# Shaping a nanobody against the helical face of Cas2

## The starting design and how it sits

The target is the CRISPR-associated endoribonuclease Cas2 from a member of the Verrucomicrobiota, possibly one domain of a longer protein. Cas2 proteins work with Cas1 when bacteria store fragments of foreign DNA as CRISPR memory.

Target sequence: MLTIVAYDIADPKRLRAVAKACEDFGVRVQYSVFECRLEADRFDDFWIELQGIIEPKEDRLVAYRVCAACARGIQTAGCMVCSEKAVAYVL

The binder is a nanobody, a single antibody domain of 124 residues, numbered here sequentially along the chain and not by an antibody scheme.

Starting binder sequence: DVQLVESGGGLVHPGGSLRLSCAASGRTSSLSVVGWFRQAPGKDREFVAAILIRIDFTYYADSVQGRFTISRDNDKNSVYLQMNSLKPEDTAVYYCAAITRPRYGEEEEDYDYWGRGTQVTVSS

Structure prediction before any mutation:
């Protein structure tokens, strides 16, 4: 199951904790956006952990579930690894 | 239903090192965060360091960043605080504390369970 997780975190320490959790469970595709390919029960545990880290009055967190057909249609452009060795696709 | 026992406190000269241990027992599978607080005489209890167990993420008070390291031992249900470059102002009773639900906790009120404390004294 593919899920897109995105966040906007106000505090630098909480931001690092959210990013660490997302790195453990997914692949970064933008500064604050991750692709997570987890079984439903593992994703649910991960989601509970994220909710515990954030401060609801200040932070935002969202998850979008993506069906397999829609996942095959994902398009990308621009620099995936910038600076020394950029590779870009136009598909 | 979680008990926390600190050990490893003592007397040390400035610049020295100590390693504190926090042994957890009881329903330890519910532990989400383990942290350390300290209280100097006449002062409020203050946050020192914590570890988010599930993601192995550590965070520290600014006053100890770079000198103290929190870690854990999965096999022994223990959390450690390695204190290097100790200063007289680090003199305090150090308390182990725990949260049993996911929470980023830096405040006393965030923590559900507390140890009895261990004395650390840094003096010439």
């Amino acid at each position: 199951m593919l899920t897109i997780v995105a966040y906007d975190i106000a505090d630098p320490k909480r931001l690092r904790a959210v990013a660490k959790a997302c790195e453990d469970f997914g692949v970064r595709v933008q500064y604050s956006v991750f692709e997570c390919r987890l079984e439903a029960d593992r994703f649910d545990d991960f989601w509970i952990e994220l909710q515990g880290i954030i401060e609801p009055k200040e932070d935002r967190l969202v998850a979008y579930r993506v069906c397999a057909a829609c996942a095959r249609g994902i398009q990308t452009a621009g620099c995936m690894v910038c600076s020394e060795k950029a590779v870009a696709y136009v598909l | 239903d979680v008990q926390l026992v600190e050990s490893g406190g003592g007397l040390v000269h400035p610049g020295g090192s100590l390693r504190l241990s926090c042994a957890a027992s009881g329903r330890t599978s519910s532990l989400s965060v383990v942290g350390w607080f300290r209280q100097a005489p006449g002062k409020d209890r203050e946050f020192v360091a914590a570890i988010l167990i599930r993601i192995d993420f550590t965070y520290y008070a600014d006053s100890v960043q770079g000198r103290f390291t929190i870690s854990r031992d999965n096999d022994k249900n223990s959390v450690y605080l390695q204190m290097n470059s100790l200063k007289p102002e680090d003199t305090a009773v150090y308390y182990c504390a725990a949260i049993t639900r996911p929470r980023y906790g830096e405040e006393e009120e965030d923590y559900d369970y507390w140890g009895r404390g261990t004395q650390v004294t840094v003096s010439s």

Every structure and every outcome below is computed by a prediction model; none has been confirmed by experiment.

The modelled nanobody sits on a helical surface of mixed character. Lys13, Arg14, Arg16 and Lys20 of the target make one side basic, Asp24 and Glu49 supply acid, and Ala17, Ala21 and Ile53 offer small or greasy patches between them. From the binder's CDR2, Leu52 rests on Ile53, Arg54 on Glu49, Ile55 on Lys20 and Ala21, and Phe57 on Arg16, Ala17 and Lys20. From CDR3, Pro102 meets Glu49, while Tyr104 covers Lys13, Arg14 and Ile53. Asp62 in the framework and Glu106 in CDR3 both form salt bridges with Lys13.

## CDR3 over Lys13, Glu49 and Ile53

Trial 1 makes Y104H. In the starting design, Tyr104 of the binder packs against the target's Lys13, Arg14 and Ile53, and its backbone hydrogen-bonds with the backbone of Gly52. What Y104H does, basically, is reduce predicted binding, and by a large margin. The model no longer places the binder with confidence, so no new contacts can be read. Histidine is smaller and more polar than tyrosine, and probably covers this patch less well. The starting design remains the running best.

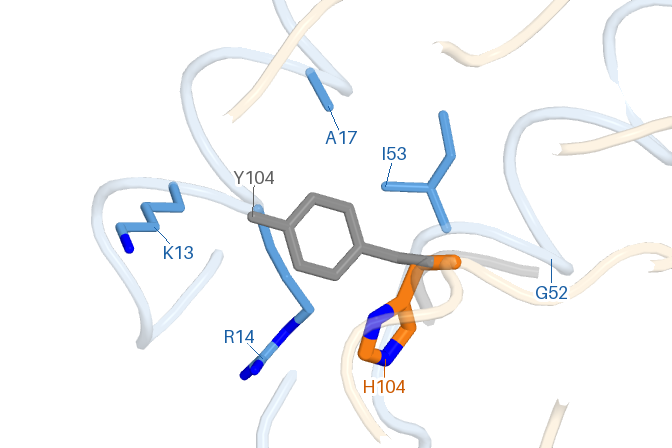
Y104H, with the old side chain in gray, the new one in orange and target residues Lys13, Arg14, Ala17, Gly52 and Ile53 in blue, the variant laid onto the earlier design's pose. In every panel, a dashed line is a polar contact in that particular model; the text goes by what most predictions agree on, which may be fewer bonds.

Trial 2 makes R103K, next door in CDR3. Arg103 only grazes the target's Gly52. The R103K variant's predicted affinity for the target increases, and the mutation is carried forward. Lys103 grazes Gly52 just as lightly, and both side chains are positively charged, so the contacts do not explain the gain.

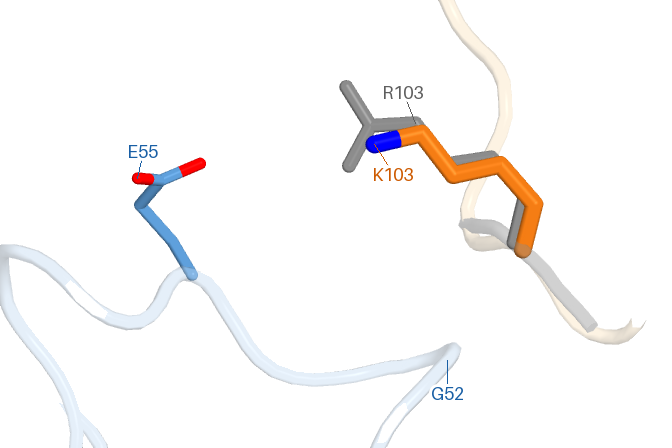
R103K, drawn with target residues Gly52 and Glu55.

Trial 3 makes P102L. In the running best, Pro102 packs against Ile48 and Glu49 of the target. Judged against the running best, the P102L variant's predicted hold on the target is firmer, and Leu102 is kept. The new side chain lies against Glu49 and Gly52. Elsewhere, the binder's Arg54 gains salt bridges with Asp24 and Glu49, and Ile55 reaches Ala17, while Leu52 loses Ile53. The new pairing of opposite charges is the likeliest source of the gain.

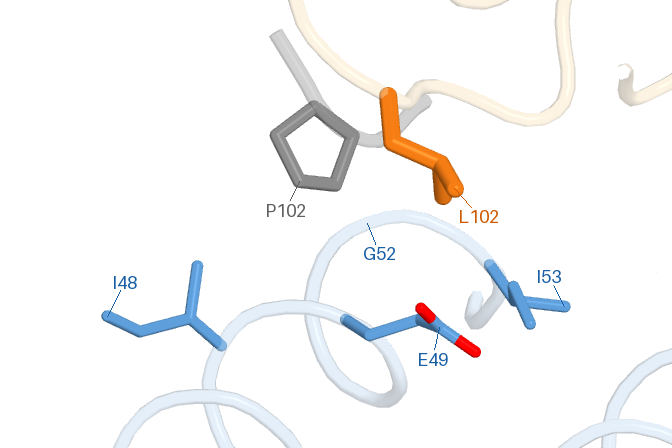
P102L, drawn with target residues Ile48, Glu49, Gly52 and Ile53.

Trial 4 makes E107R, reversing a charge in CDR3. Glu107 has no lasting contact with the target. After E107R, the binder is expected to show a loss in affinity relative to the running best, and Glu107 stays. Arg107 makes no lasting contact either, but its surroundings shift: Glu106 gains a salt bridge with Lys13, Asp62 loses its own, and Leu102 comes away from Glu49 and Gly52. The loss of Leu102's packing may account for the result.

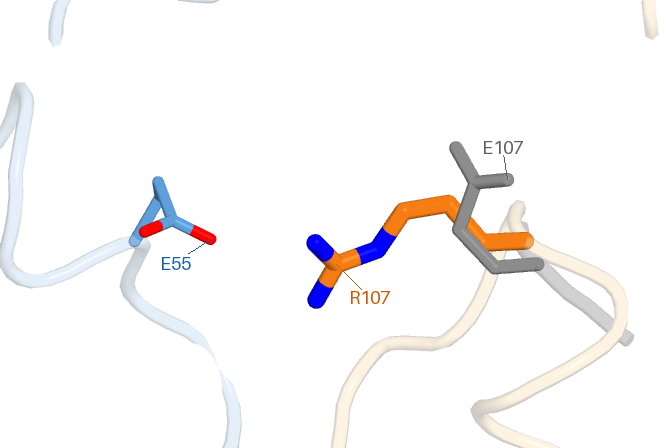
E107R, drawn with target residue Glu55.

Trial 5 combines V33T+T100P+L102P+Y104W. Val33 in CDR1 and Thr100 in CDR3 have no lasting contact with the target. Leu102 packs on Glu49 and Gly52, and Tyr104 on Lys13, Arg14, Ala17 and Ile53. The binder carrying V33T+T100P+L102P+Y104W is predicted to outperform the running best in binding the target, and all four mutations are carried forward. Trp104 keeps every contact of Tyr104, including the backbone hydrogen bond with Gly52. Pro102, now restored, returns to Ile48 and Glu49, and Leu52 regains Ile53. Tryptophan's larger aromatic surface suits this patch, but the trial cannot say which mutation brings the gain.

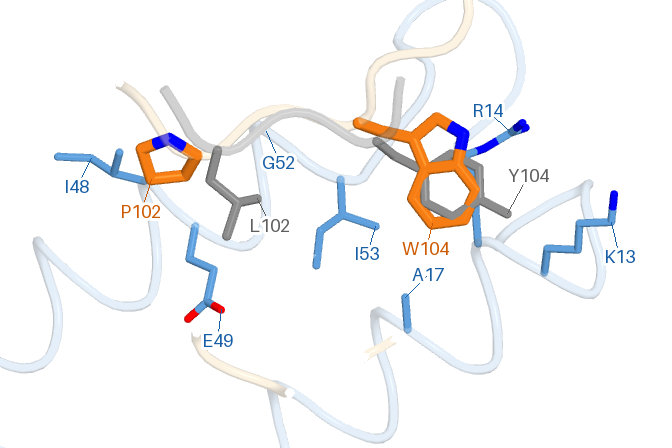
Y104W and L102P, drawn with target residues Lys13, Arg14, Ala17, Ile48, Glu49, Gly52 and Ile53.

Trial 6 makes D110Y, towards the end of CDR3. Asp110 has no lasting contact with the target. What D110Y does, basically, is reduce predicted binding, again by a large margin, so Asp110 stays. No dependable placement emerges for the variant. Since the original residue does not touch the target, the contacts leave this result unexplained.

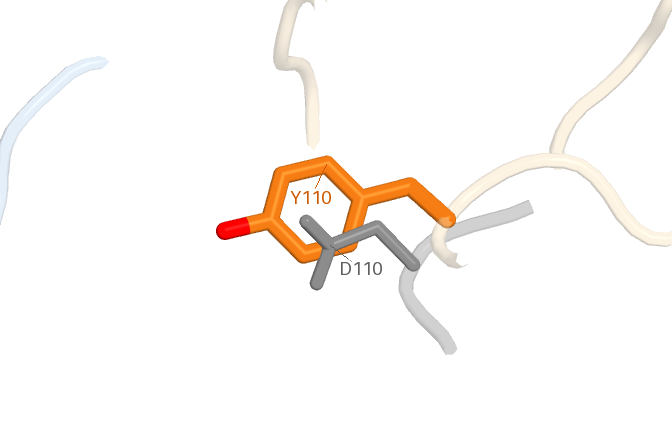
D110Y, with no target residue close enough to be drawn.

## CDR2 along Ala17, Lys20 and Glu49

Trial 7 makes R54K. Arg54 forms salt bridges with Asp24 and Glu49 of the target and packs against Phe25 and Glu49. The R54K variant's predicted affinity for the target decreases, and Arg54 is retained. Lys54 keeps the positive charge but only the packing on Glu49; both salt bridges and the contact with Phe25 are gone. Arginine's larger charged group is probably better able to serve two acids at once.

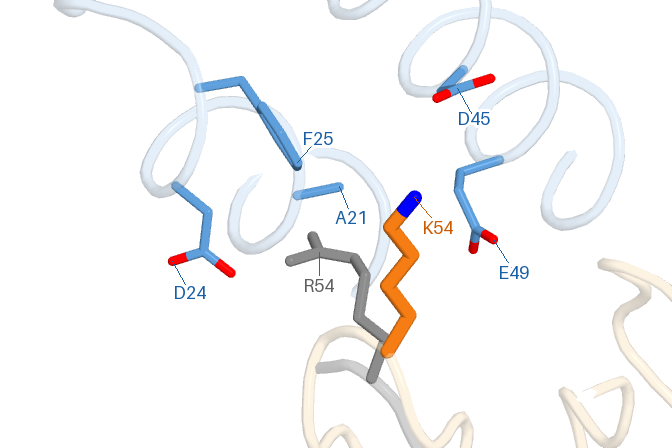
R54K, drawn with target residues Ala21, Asp24, Phe25, Asp45 and Glu49.

Trial 8 makes I55F. Ile55 packs on Ala17, Lys20 and Ala21, and its backbone hydrogen-bonds to Lys20. Judged against the running best, the I55F variant's predicted hold on the target is looser, and Ile55 stays. Phe55 keeps the backbone hydrogen bond and the contact with Ala21, and adds Phe25, Glu49 and Ile53, but gives up its packing on Ala17 and Lys20. The larger ring seems to fit less well between these residues, despite touching more of them.

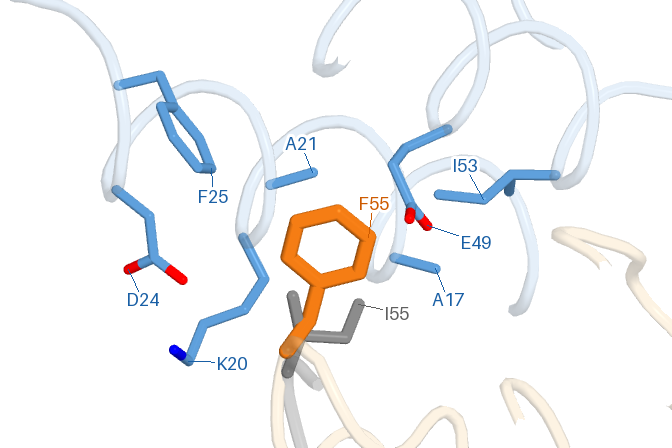
I55F, drawn with target residues Ala17, Lys20, Ala21, Asp24, Phe25, Glu49 and Ile53.

## CDR1 at the edge of the interface

Trial 9 makes L31F. Leu31 has no lasting contact with the target. After L31F, the binder is expected to show a gain in affinity over the running best, and Phe31 is carried forward. It does not settle on the target either; the one recorded change is that Arg54 now also packs against Asp24. Any benefit is therefore indirect, and the contacts do not show how it arises.

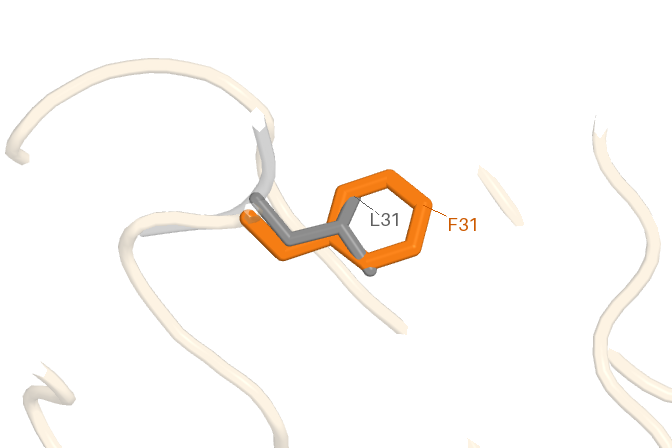
L31F, with no target residue close enough to be drawn.

## CDR2 and CDR3 around Lys13 and Asp24

Trial 10 combines L52F+D56R+F57W+Y59R, all in CDR2. Leu52 packs on Ile53, Phe57 packs on Arg16 and Ala17, the backbone of Asp56 hydrogen-bonds to Lys20, and Tyr59 grazes Lys13. The binder carrying L52F+D56R+F57W+Y59R is predicted to underperform the running best by a wide margin, and none of the four is kept. The model finds no reliable pose. Two added arginines near the basic Lys13 and Lys20 may repel them, though the mutations cannot be judged separately.

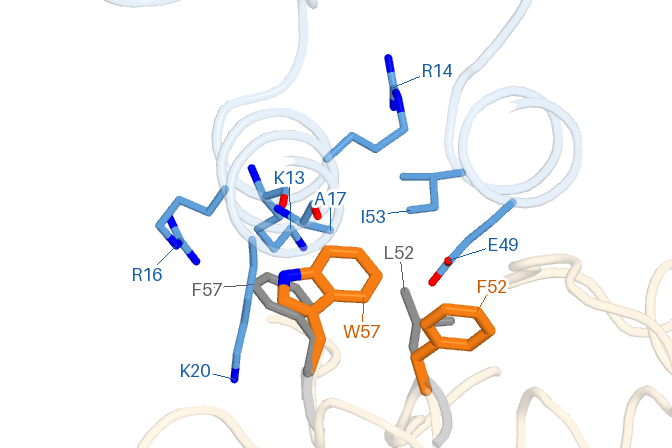
F57W and L52F, drawn with target residues Lys13, Arg14, Arg16, Ala17, Lys20, Glu49 and Ile53, the variant laid onto the earlier design's pose.

Trial 11 makes R54I. Arg54 packs on Asp24, Phe25 and Glu49 and forms salt bridges with both acids. What R54I does, basically, is reduce predicted binding, by a large margin, and Arg54 stays. Ile54 merely brushes Glu49. Phe57 gains packing on Lys20, while Asp56 loses its backbone hydrogen bond to that lysine. An uncharged side chain cannot pair with the two acids, which probably explains the loss.

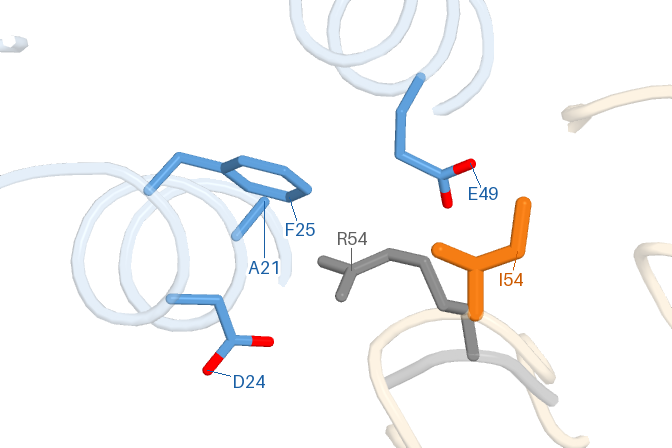
R54I, drawn with target residues Ala21, Asp24, Phe25 and Glu49.

Trial 12 combines L52F+I55F+D56N+P102F. Leu52 packs on Ile53, Ile55 on Ala17, Lys20 and Ala21, and Pro102 on Ile48 and Glu49; the backbones of Ile55 and Asp56 hydrogen-bond to Lys20. The L52F+I55F+D56N+P102F variant's predicted affinity for the target decreases greatly, and the running best stands. The pose is too uncertain to read. Three added phenylalanines may crowd the surface, but only I55F has been tested alone, with a smaller loss.

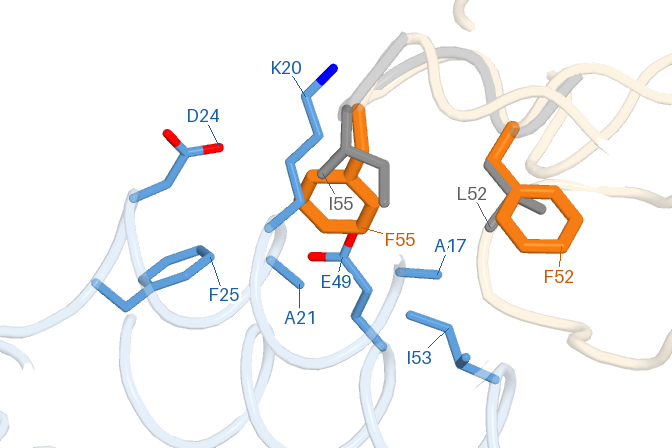
I55F and L52F, drawn with target residues Ala17, Lys20, Ala21, Asp24, Phe25, Glu49 and Ile53, the variant laid onto the earlier design's pose.

Trial 13 combines R54Q+I55P+Y59W+W104D. It alters Arg54 with its two salt bridges, Ile55 on Ala17, Lys20 and Ala21, Tyr59 beside Lys13, and Trp104 on Lys13, Arg14, Ala17 and Ile53. Judged against the running best, the R54Q+I55P+Y59W+W104D variant's predicted hold on the target is far looser, and nothing is carried forward. No trustworthy pose results. Losing both Arg54's charge and Trp104's aromatic surface is a plausible cause, but their shares cannot be separated.

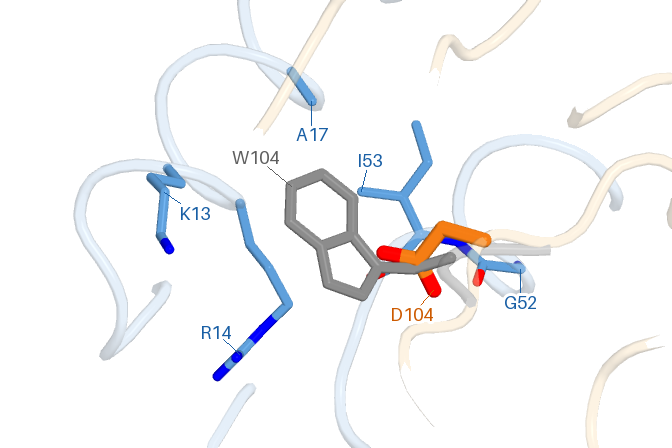
W104D, drawn with target residues Lys13, Arg14, Ala17, Gly52 and Ile53, the variant laid onto the earlier design's pose.

Trial 14 combines R54A+F57Y+Y59V+W104R. Arg54 and Trp104 hold the contacts just described, Phe57 packs on Arg16 and Ala17, and Tyr59 grazes Lys13. After R54A+F57Y+Y59V+W104R, the binder is expected to show a large loss in affinity relative to the running best, which is unchanged. Again the model commits to no placement. Arg104 would bring positive charge towards Lys13 and Arg14, a likely handicap, though one of four changes.

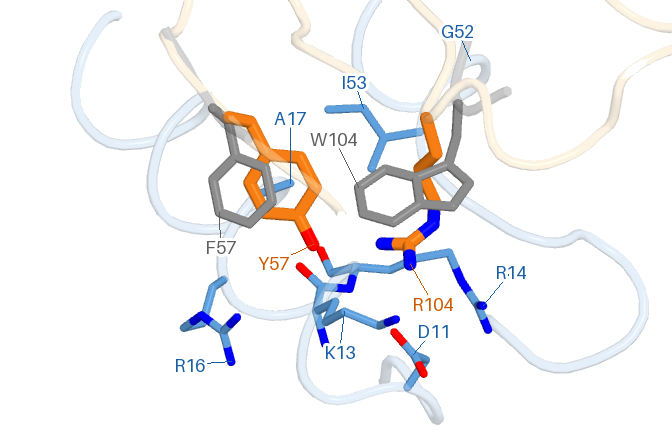
W104R and F57Y, drawn with target residues Asp11, Lys13, Arg14, Arg16, Ala17, Gly52 and Ile53, the variant laid onto the earlier design's pose.

Trial 15 makes Y59S. Tyr59 only grazes Lys13. The binder carrying Y59S is predicted to underperform the running best by a wide margin, and Tyr59 stays. Ser59 gains a hydrogen bond to Lys13, yet Trp104 loses its packing on Lys13, Arg14 and Ala17. Serine's small size probably leaves this corner underfilled, and one new hydrogen bond does not compensate.

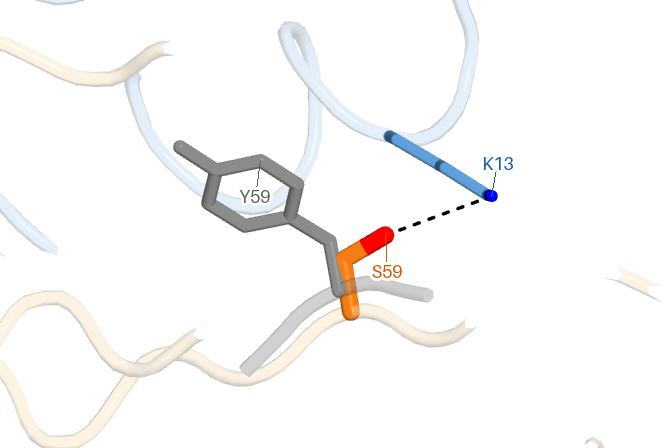
Y59S, drawn with target residue Lys13.

Trial 16 makes Y59I at the same position, where Tyr59 grazes Lys13. What Y59I does, basically, is leave predicted binding about as it was, and Tyr59 is retained. Ile59 has no lasting contact with the target, and Leu52 loses its packing on Ile53. Isoleucine, unlike serine, keeps a bulky greasy side chain here, which may be what matters.

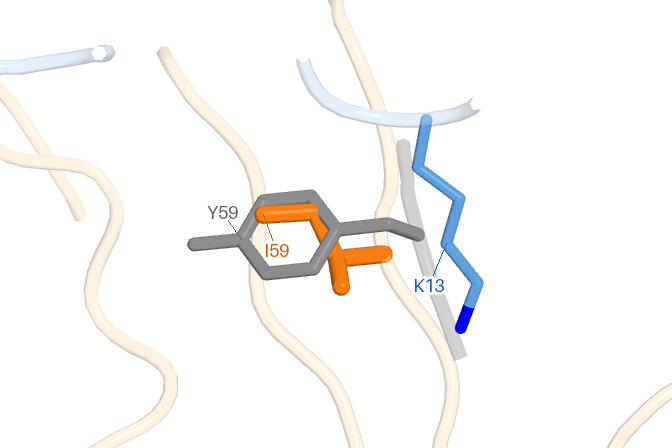
Y59I, drawn with target residue Lys13.

## The final design

The overall best is the design reached with L31F. Relative to the start it carries L31F+V33T+T100P+R103K+Y104W, with Pro102 back in place, and it is predicted to bind far better than the starting design.

Final binder sequence: DVQLVESGGGLVHPGGSLRLSCAASGRTSSFSTVGWFRQAPGKDREFVAAILIRIDFTYYADSVQGRFTISRDNDKNSVYLQMNSLKPEDTAVYYCAAIPRPKWGEEEEDYDYWGRGTQVTVSS

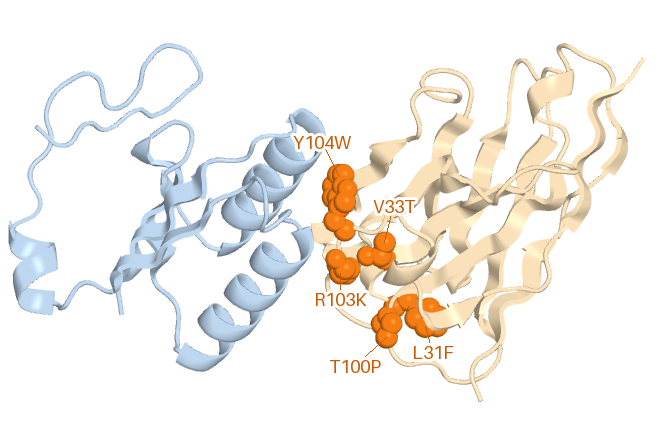
The whole final complex, with the target in pale blue, the binder in pale orange and the side chains that differ from the start as orange spheres.

## What this target wants from a binder

The predictions favor a large aromatic side chain at position 104, spread over Lys13, Arg14, Ala17 and Ile53. Histidine fails there alone; aspartate and arginine fail only in company, and tryptophan's gain is likewise shared. Position 54 wants arginine, facing Asp24 and Glu49: lysine is weaker and isoleucine much weaker.

Position 55 favors isoleucine, compact and greasy against Ala17, Lys20 and Ala21, over phenylalanine. Position 59 accepts tyrosine or isoleucine but not serine, which suggests a need for bulk more than for a polar contact. Position 102 works with proline or leucine, depending on its neighbors. Phe57 covers Arg16 and Ala17 in the final design, but its replacements were tried only in groups, so its own importance remains open.

Salt bridges to Lys13 from Asp62 and Glu106 come and go and are absent from the final design, so they do not appear essential. Away from the direct contacts, the predictions favor lysine at 103 and phenylalanine at 31, and advise against disturbing Glu107 or Asp110, for reasons the contacts do not reveal. Above all, they advise against removing the positive charge at 54 or shrinking the side chain at 59, and they give no support to rebuilding several contact positions of CDR2 at once.